User: How does a small helical binder hold on to a surface where greasy side chains lie among charged ones? The target is a bacterial DUF86 domain-containing protein, and the binder is a 72-residue minibinder.

Target sequence: MQHDDNVYIGHMLETARKAVDRVAGKSRALYDAEEDLRIVLAHWVQIIGEAASKVSEVTRLRYPAIPWRRIVGMRHRIVHDYMNIDADILWQVVTESLPELIVLLDVPSADKDTP

Starting binder: ETREERWVREQAERALSLMPRDVARRFGERILREARRDAAAGAYSPETLRNLLLIAAAFLFAAGVDVSPILQ

The predicted pose of the binder on its target:
Amino acid sequence: MQHDDNVYIGHMLETARKAVDRVAGKSRALYDAEEDLRIVLAHWVQIIGEAASKVSEVTRLRYPAIPWRRIVGMRHRIVHDYMNIDADILWQVVTESLPELIVLLDVPSADKDTP
Amino acid sequence: ETREERWVREQAERALSLMPRDVARRFGERILREARRDAAAGAYSPETLRNLLLIAAAFLFAAGVDVSPILQ
């Protein structure tokens, strides 16, 4: 049970890093022009949300700063009827929410190994 | 510099490598507000609350906010 949670958390972190790296240094104008980029980013956001949905409540309590419900549900705000991508929400997710998630997931455990 | 101050500075540097200062400020303010609200409702041990405050301080420090009141 908790072993599987570490796998899901690892998938969240790995995929979030890929998304942030892929958009790094790109202007909003370039992002707006590149539909293939938005499709890939939206796909990775869905993977992150799915992995987060599988993380147990016990494990979620170990990460109280993470807005779990928002992360799990963010794909619903991005994909509209007929599978259209909301480019504004996706941009906010990949440039703001995923960087926050990376920091929060990759923080050394303060409960166990405080510096 | 205390151990907590060093930890906060290091995490702030990581946050700035990933997000602008104004984004870090919004996240730090949210985490701080929610941690204090939930602590007042009895949600956290003192250790867990301290860790949340340090995380909030890291984001706020990244944004240029004086976090001395939080670290005291």

Reply: It has to cover nonpolar groups without stranding charges away from water. Here the target offers Pro64 and Ala65 in a loop, and a helix that mixes Pro99, Ile102, Val103 and Leu104 with acidic Glu96 and Glu100. None of these binders has been made or assayed, so every structure and outcome is a prediction.

User: Binder Asn51, in helix 3, rests against target Ala110. What does p.Asn51Glu do?

Reply: The design ranks lower than the start, with no reliable placement on the target. Binder Glu47 already lies near target Asp111, so another acid may be unwelcome in this arrangement.

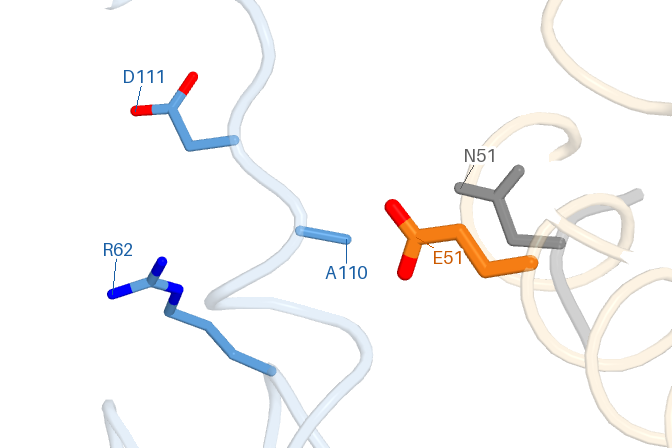
The close-up shows p.Asn51Glu near target Ala110 and Asp111, with the old side chain gray, the new one orange and target residues blue. Here and below, any dashes link polar atoms that lie close in one sampled model; the text goes by what most predictions agree on, which may be fewer bonds.

User: And p.Gln11Glu? Binder Gln11, in helix 1, only grazes target Pro108.

Reply: Predicted affinity falls, and the complex becomes uncertain. So light a contact does little to explain this.

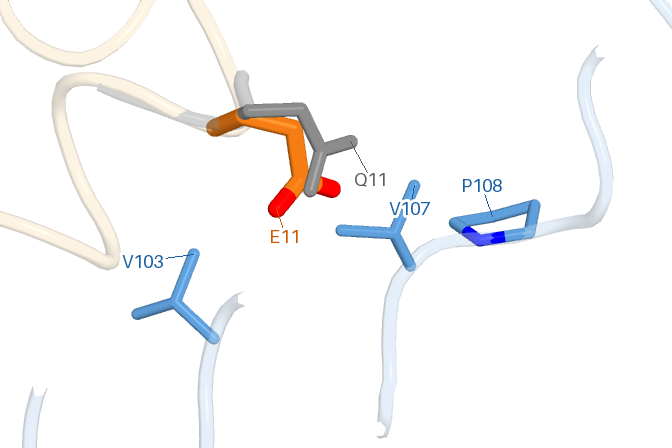
Here p.Gln11Glu appears with target Val103, Val107 and Pro108.

User: Binder Arg14, also in helix 1, lies against target Asp106 and forms a salt bridge with it. What about p.Arg14Trp?

Reply: It is predicted to weaken binding, and no dependable binding mode emerges. A rigid, neutral ring probably cannot replace arginine's reach and charge.

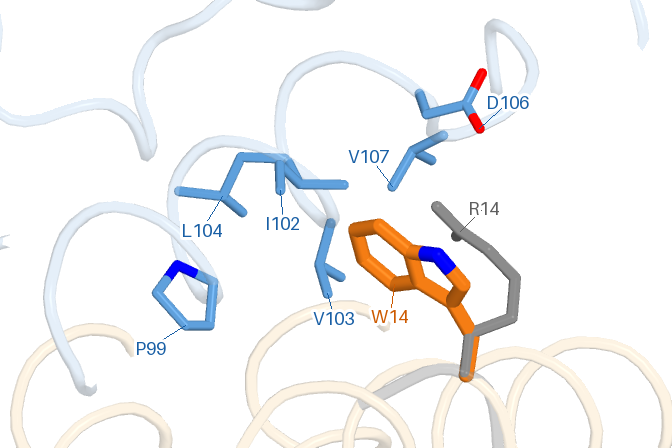
Target Ile102, Val103 and Asp106 are drawn around p.Arg14Trp.

User: What happens with p.Arg3Gly, where the binder's first helix meets target Pro115?

Reply: Predicted affinity decreases, and the binder's position is unresolved. Glycine has no side chain to lay against proline and may also loosen the helix. The start remains the best design so far.

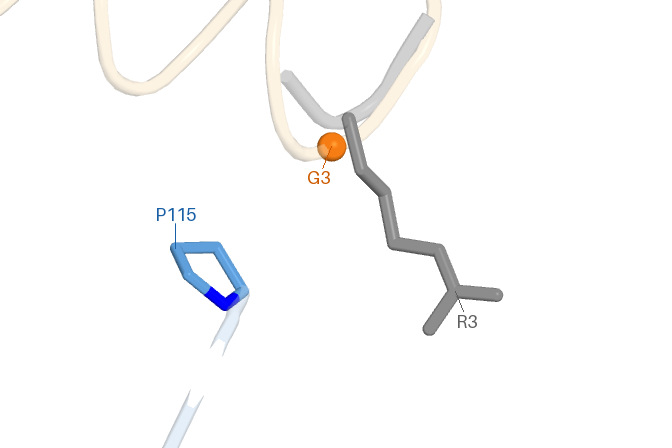
The view shows p.Arg3Gly beside target Pro115.

User: Take p.Arg14Tyr+p.Phe27Glu. Binder Arg14 pairs with target Asp106, and Phe27, in helix 2, leans on target Glu96 and Glu100.

Reply: This design ranks lower, without a trustworthy complex. Tyrosine gives up the charge pair, and glutamate would face like charges. Either could be responsible.

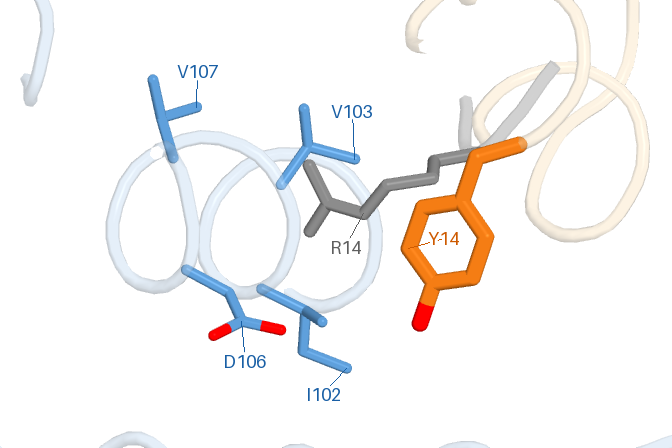
The p.Arg14Tyr mutation is shown with target Val103 and Asp106.

User: Binder Ile31, in helix 2, just brushes target Ala65, Glu100 and Leu104. How does p.Ile31His fare?

Reply: Predicted affinity rises sharply, making this the best design so far. His31 sits against Ala65 and Leu104 and hydrogen-bonds to Glu100, while binder Tyr44 gains contact with target Pro64. Histidine seems suited to this boundary, offering a flat ring to the nonpolar residues and a donor to the acid.

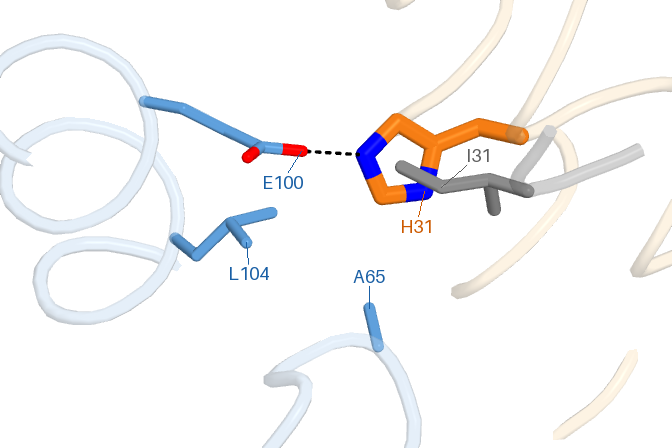
Target Ala65, Glu100 and Leu104 surround p.Ile31His.

User: With His31 in place, what about p.Met19Pro? Binder Met19, in a loop, contacts target Pro99.

Reply: It ranks far lower, and the docking is uncertain. Proline lacks methionine's reach and restricts the backbone, which could distort the turn between helices 1 and 2.

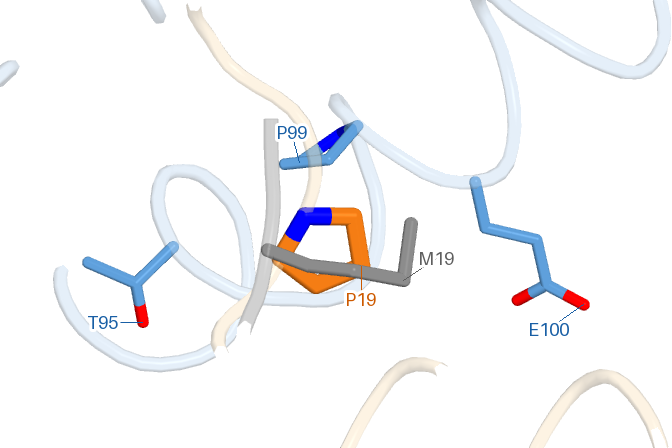
Here p.Met19Pro is drawn with target Thr95, Pro99 and Glu100.

User: Binder Arg26, in helix 2, makes a salt bridge with target Glu96. What does p.Arg26Gln give?

Reply: Predicted affinity falls. Gln26 makes no lasting contact with the target, although binder Arg14 picks up target Val103. The shorter, neutral side chain probably cannot make up for the lost salt bridge.

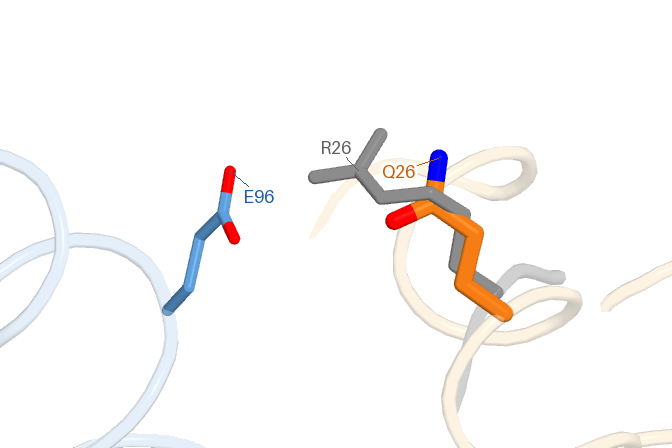
The close-up shows p.Arg26Gln and target Glu96.

User: Consider p.Leu18Arg+p.His31Ile. Binder Leu18, in helix 1, covers target Pro99 and Ile102, while His31 touches Ala65 and Leu104 and bonds to Glu100.

Reply: The pair is predicted to weaken binding greatly and yields no credible placement. Restoring isoleucine undoes the earlier gain, and arginine brings charge to a nonpolar patch, but its separate cost is unknown. The design with only p.Ile31His still leads.

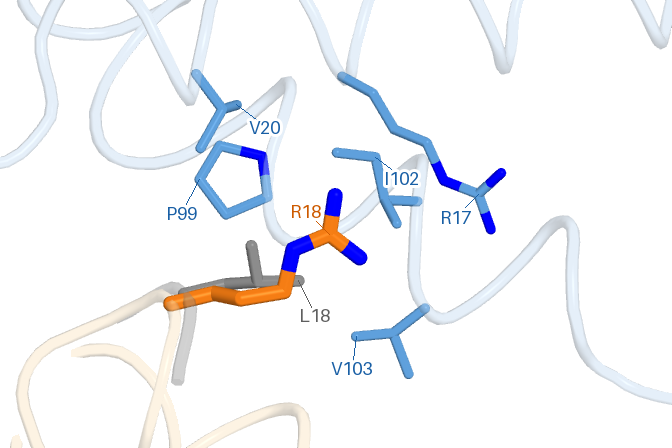
Target Pro99, Ile102 and Val103 appear beside p.Leu18Arg.

User: What about p.Glu34Leu+p.Ile55Trp? Binder Glu34, in helix 2, has no persistent target contact, and Ile55, in helix 3, touches target Ala65.

Reply: This ranks higher and becomes the best design so far, so both mutations carry forward. Trp55 spans target Ala65, Val103 and Leu104, while Leu34 stays off the interface. Binder Arg14 now touches Val103 and hydrogen-bonds to the backbone of Ile102 and Val103. Binder Trp7 loses target Val107, His31 loses Leu104, and Tyr44 loses Pro64. The larger ring plausibly covers more nonpolar surface, though neither mutation is tried alone.

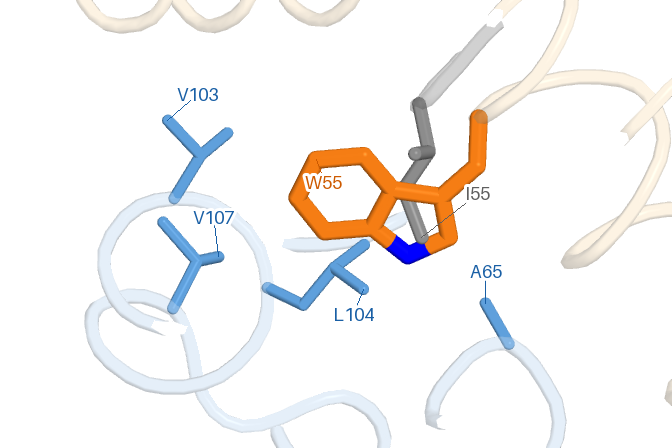
The view shows p.Ile55Trp with target Ala65, Val103, Leu104 and Val107.

User: Binder Gln11 now skims target Val103 and Val107, and His31 keeps Ala65 and its bond to Glu100. How about p.Gln11Arg+p.His31Phe?

Reply: Predicted affinity decreases steeply, leaving the complex ill-defined. Phenylalanine keeps a ring but cannot donate the hydrogen bond, which fits histidine's advantage over isoleucine. Arg11 may also contribute.

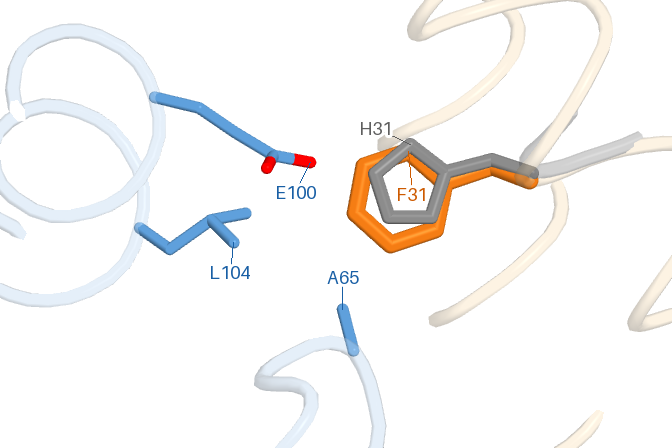
Here p.His31Phe appears with target Ala65, Glu100 and Leu104.

User: In the best design so far, binder Asn51 lightly touches target Pro64. What does p.Asn51Glu do here?

Reply: It is predicted to strengthen binding and is kept. Glu51 lies against Pro64 and forms a salt bridge with target Lys112, while binder Trp7 loses target Pro115. The same mutation ranks lower in the starting binder, where this position faces Ala110, so its value apparently depends on its surroundings.

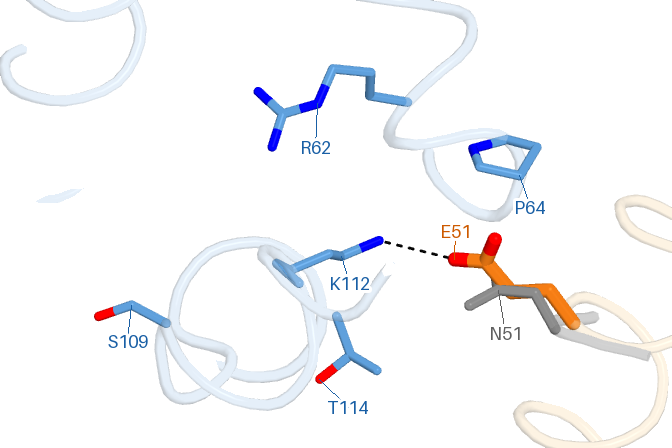
Target Arg62, Pro64 and Lys112 are drawn around p.Asn51Glu.

User: And p.Arg26Ala, at the binder's salt bridge to target Glu96?

Reply: The design ranks lower than the Glu51 version. Ala26 holds no stable target contact. Together with the glutamine result, this suggests that a long, positive side chain matters here.

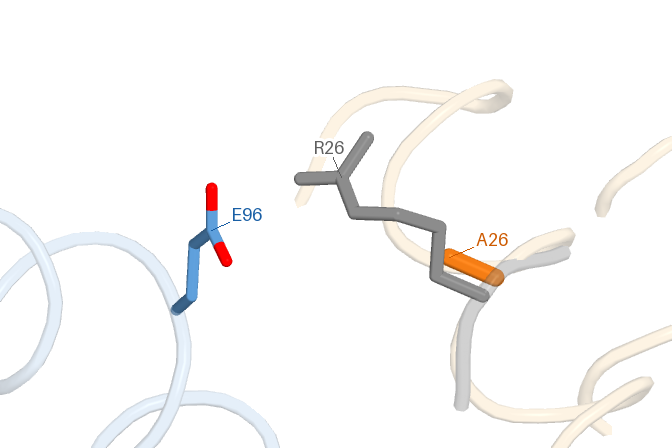
The close-up shows p.Arg26Ala beside target Glu96.

User: Binder Arg14 now rests on target Val103 and Asp106 and hydrogen-bonds to their backbone. Leu52, in helix 3, covers target Pro64 and Ala65. What about p.Arg14Ala+p.Leu52Met?

Reply: Predicted affinity falls a long way, with no convincing complex. Alanine's side chain cannot make those bonds, and methionine may fit the loop less snugly. Their effects cannot be separated.

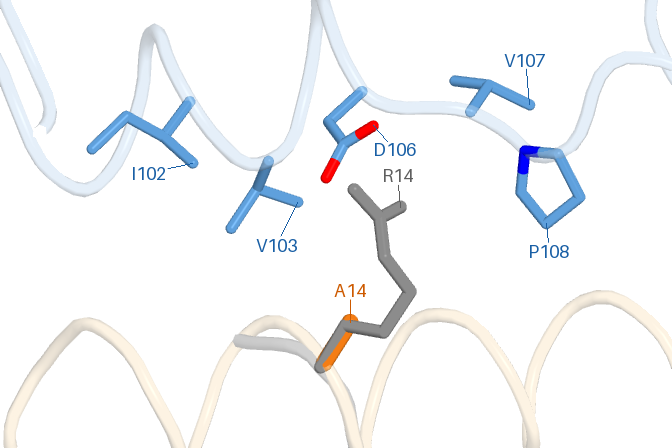
Target Val103, Asp106 and Val107 appear with p.Arg14Ala.

User: What does p.Phe27Lys do, given that binder Phe27 lies against target Glu96 and Glu100?

Reply: It ranks far lower. The binder docks differently, with Lys27 touching target Glu35 and Ile39 and forming a salt bridge to Glu35. The ring may have been covering the carbon portions of the original glutamates, a role that opposite charge does not seem to replace.

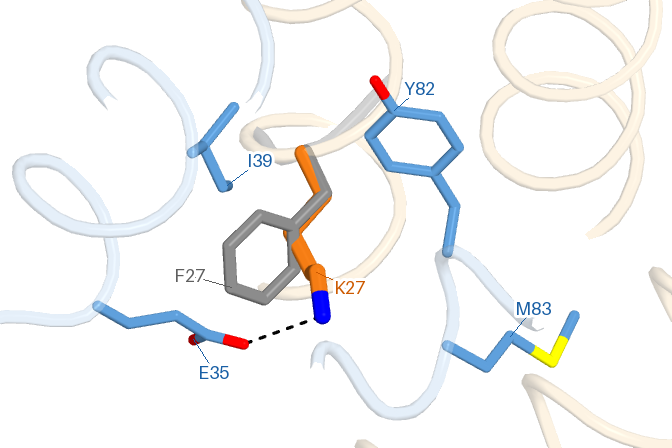
The view shows p.Phe27Lys with target Glu35, Ile39, Tyr82 and Met83.

User: Binder Phe59, in helix 3, contacts target Glu100, Val103 and Leu104. How does p.Phe59Arg fare?

Reply: It is predicted to weaken binding severely, and the binder finds no reliable position. Despite the nearby acid, burying a charge against valine and leucine is probably too costly.

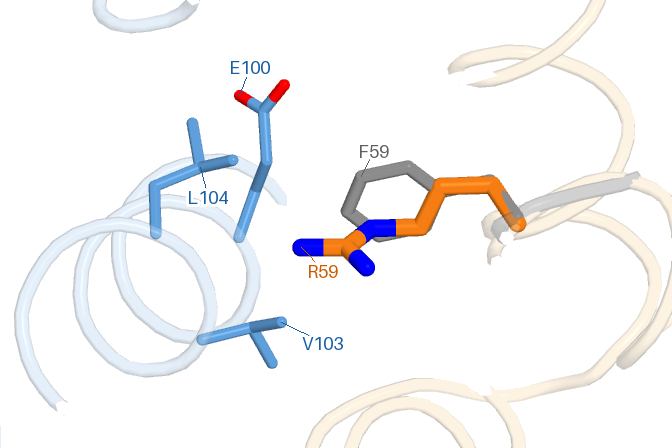
Here p.Phe59Arg is drawn with target Glu100, Val103 and Leu104.

User: Binder Glu51 touches target Pro64 and pairs with Lys112. What about p.Glu51Lys?

Reply: Predicted affinity is essentially unchanged, so Glu51 stays. Lys51 contacts target Thr114 instead. The salt bridge therefore looks dispensable, and this position may simply accommodate long polar side chains of either charge.

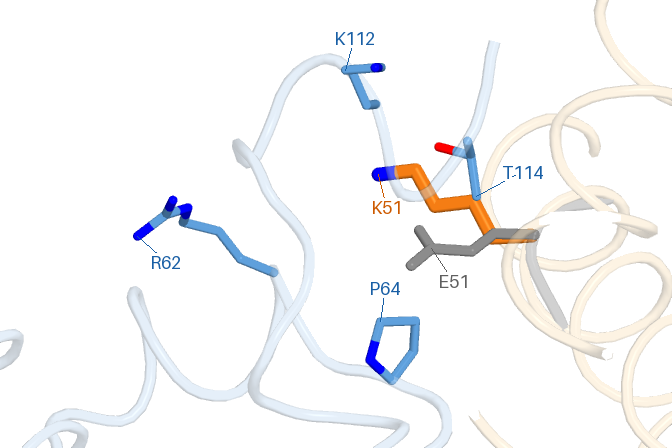
Target Pro64, Lys112 and Thr114 appear around p.Glu51Lys.

User: Which design is best overall?

Reply: The one carrying p.Ile31His+p.Glu34Leu+p.Asn51Glu+p.Ile55Trp ranks far higher than the start, and its interface is predicted with confidence.

Final binder: ETREERWVREQAERALSLMPRDVARRFGERHLRLARRDAAAGAYSPETLRELLLWAAAFLFAAGVDVSPILQ

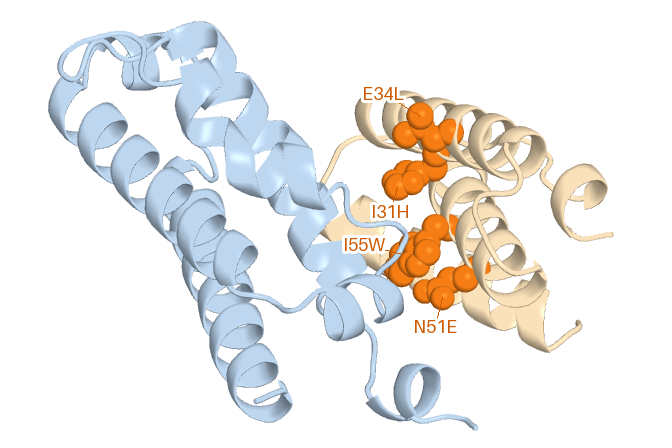
The whole final complex shows the target in pale blue, the binder in pale orange and side chains that differ from the start as orange spheres.

User: What does this target want from a binder?

Reply: The predictions favor nonpolar cover with well-placed polar partners around it. Binder Phe59 and Trp55 cover target Val103 and Leu104, Leu52 covers Pro64 and Ala65, and Leu18 and Met19 cover Pro99. The support for Leu18, Leu52 and Trp55 comes only from contacts and paired mutations.

Along the target's acidic residues, they favor an aromatic ring at binder position 27, histidine at 31 to bond with Glu100, arginine at 26 to pair with Glu96, and arginine at 14 to reach Asp106 and the nearby backbone. Position 51 accepts glutamate or lysine once the other mutations are present.

They disfavor proline at 19, neutral replacements for Arg14 or Arg26, and loss of the donor at 31. Glycine at 3 and glutamate at 11 also rank lower in the starting binder. A nearby target acid is not enough to justify a positive charge: at positions 27 and 59, predicted affinity is far higher with phenylalanine.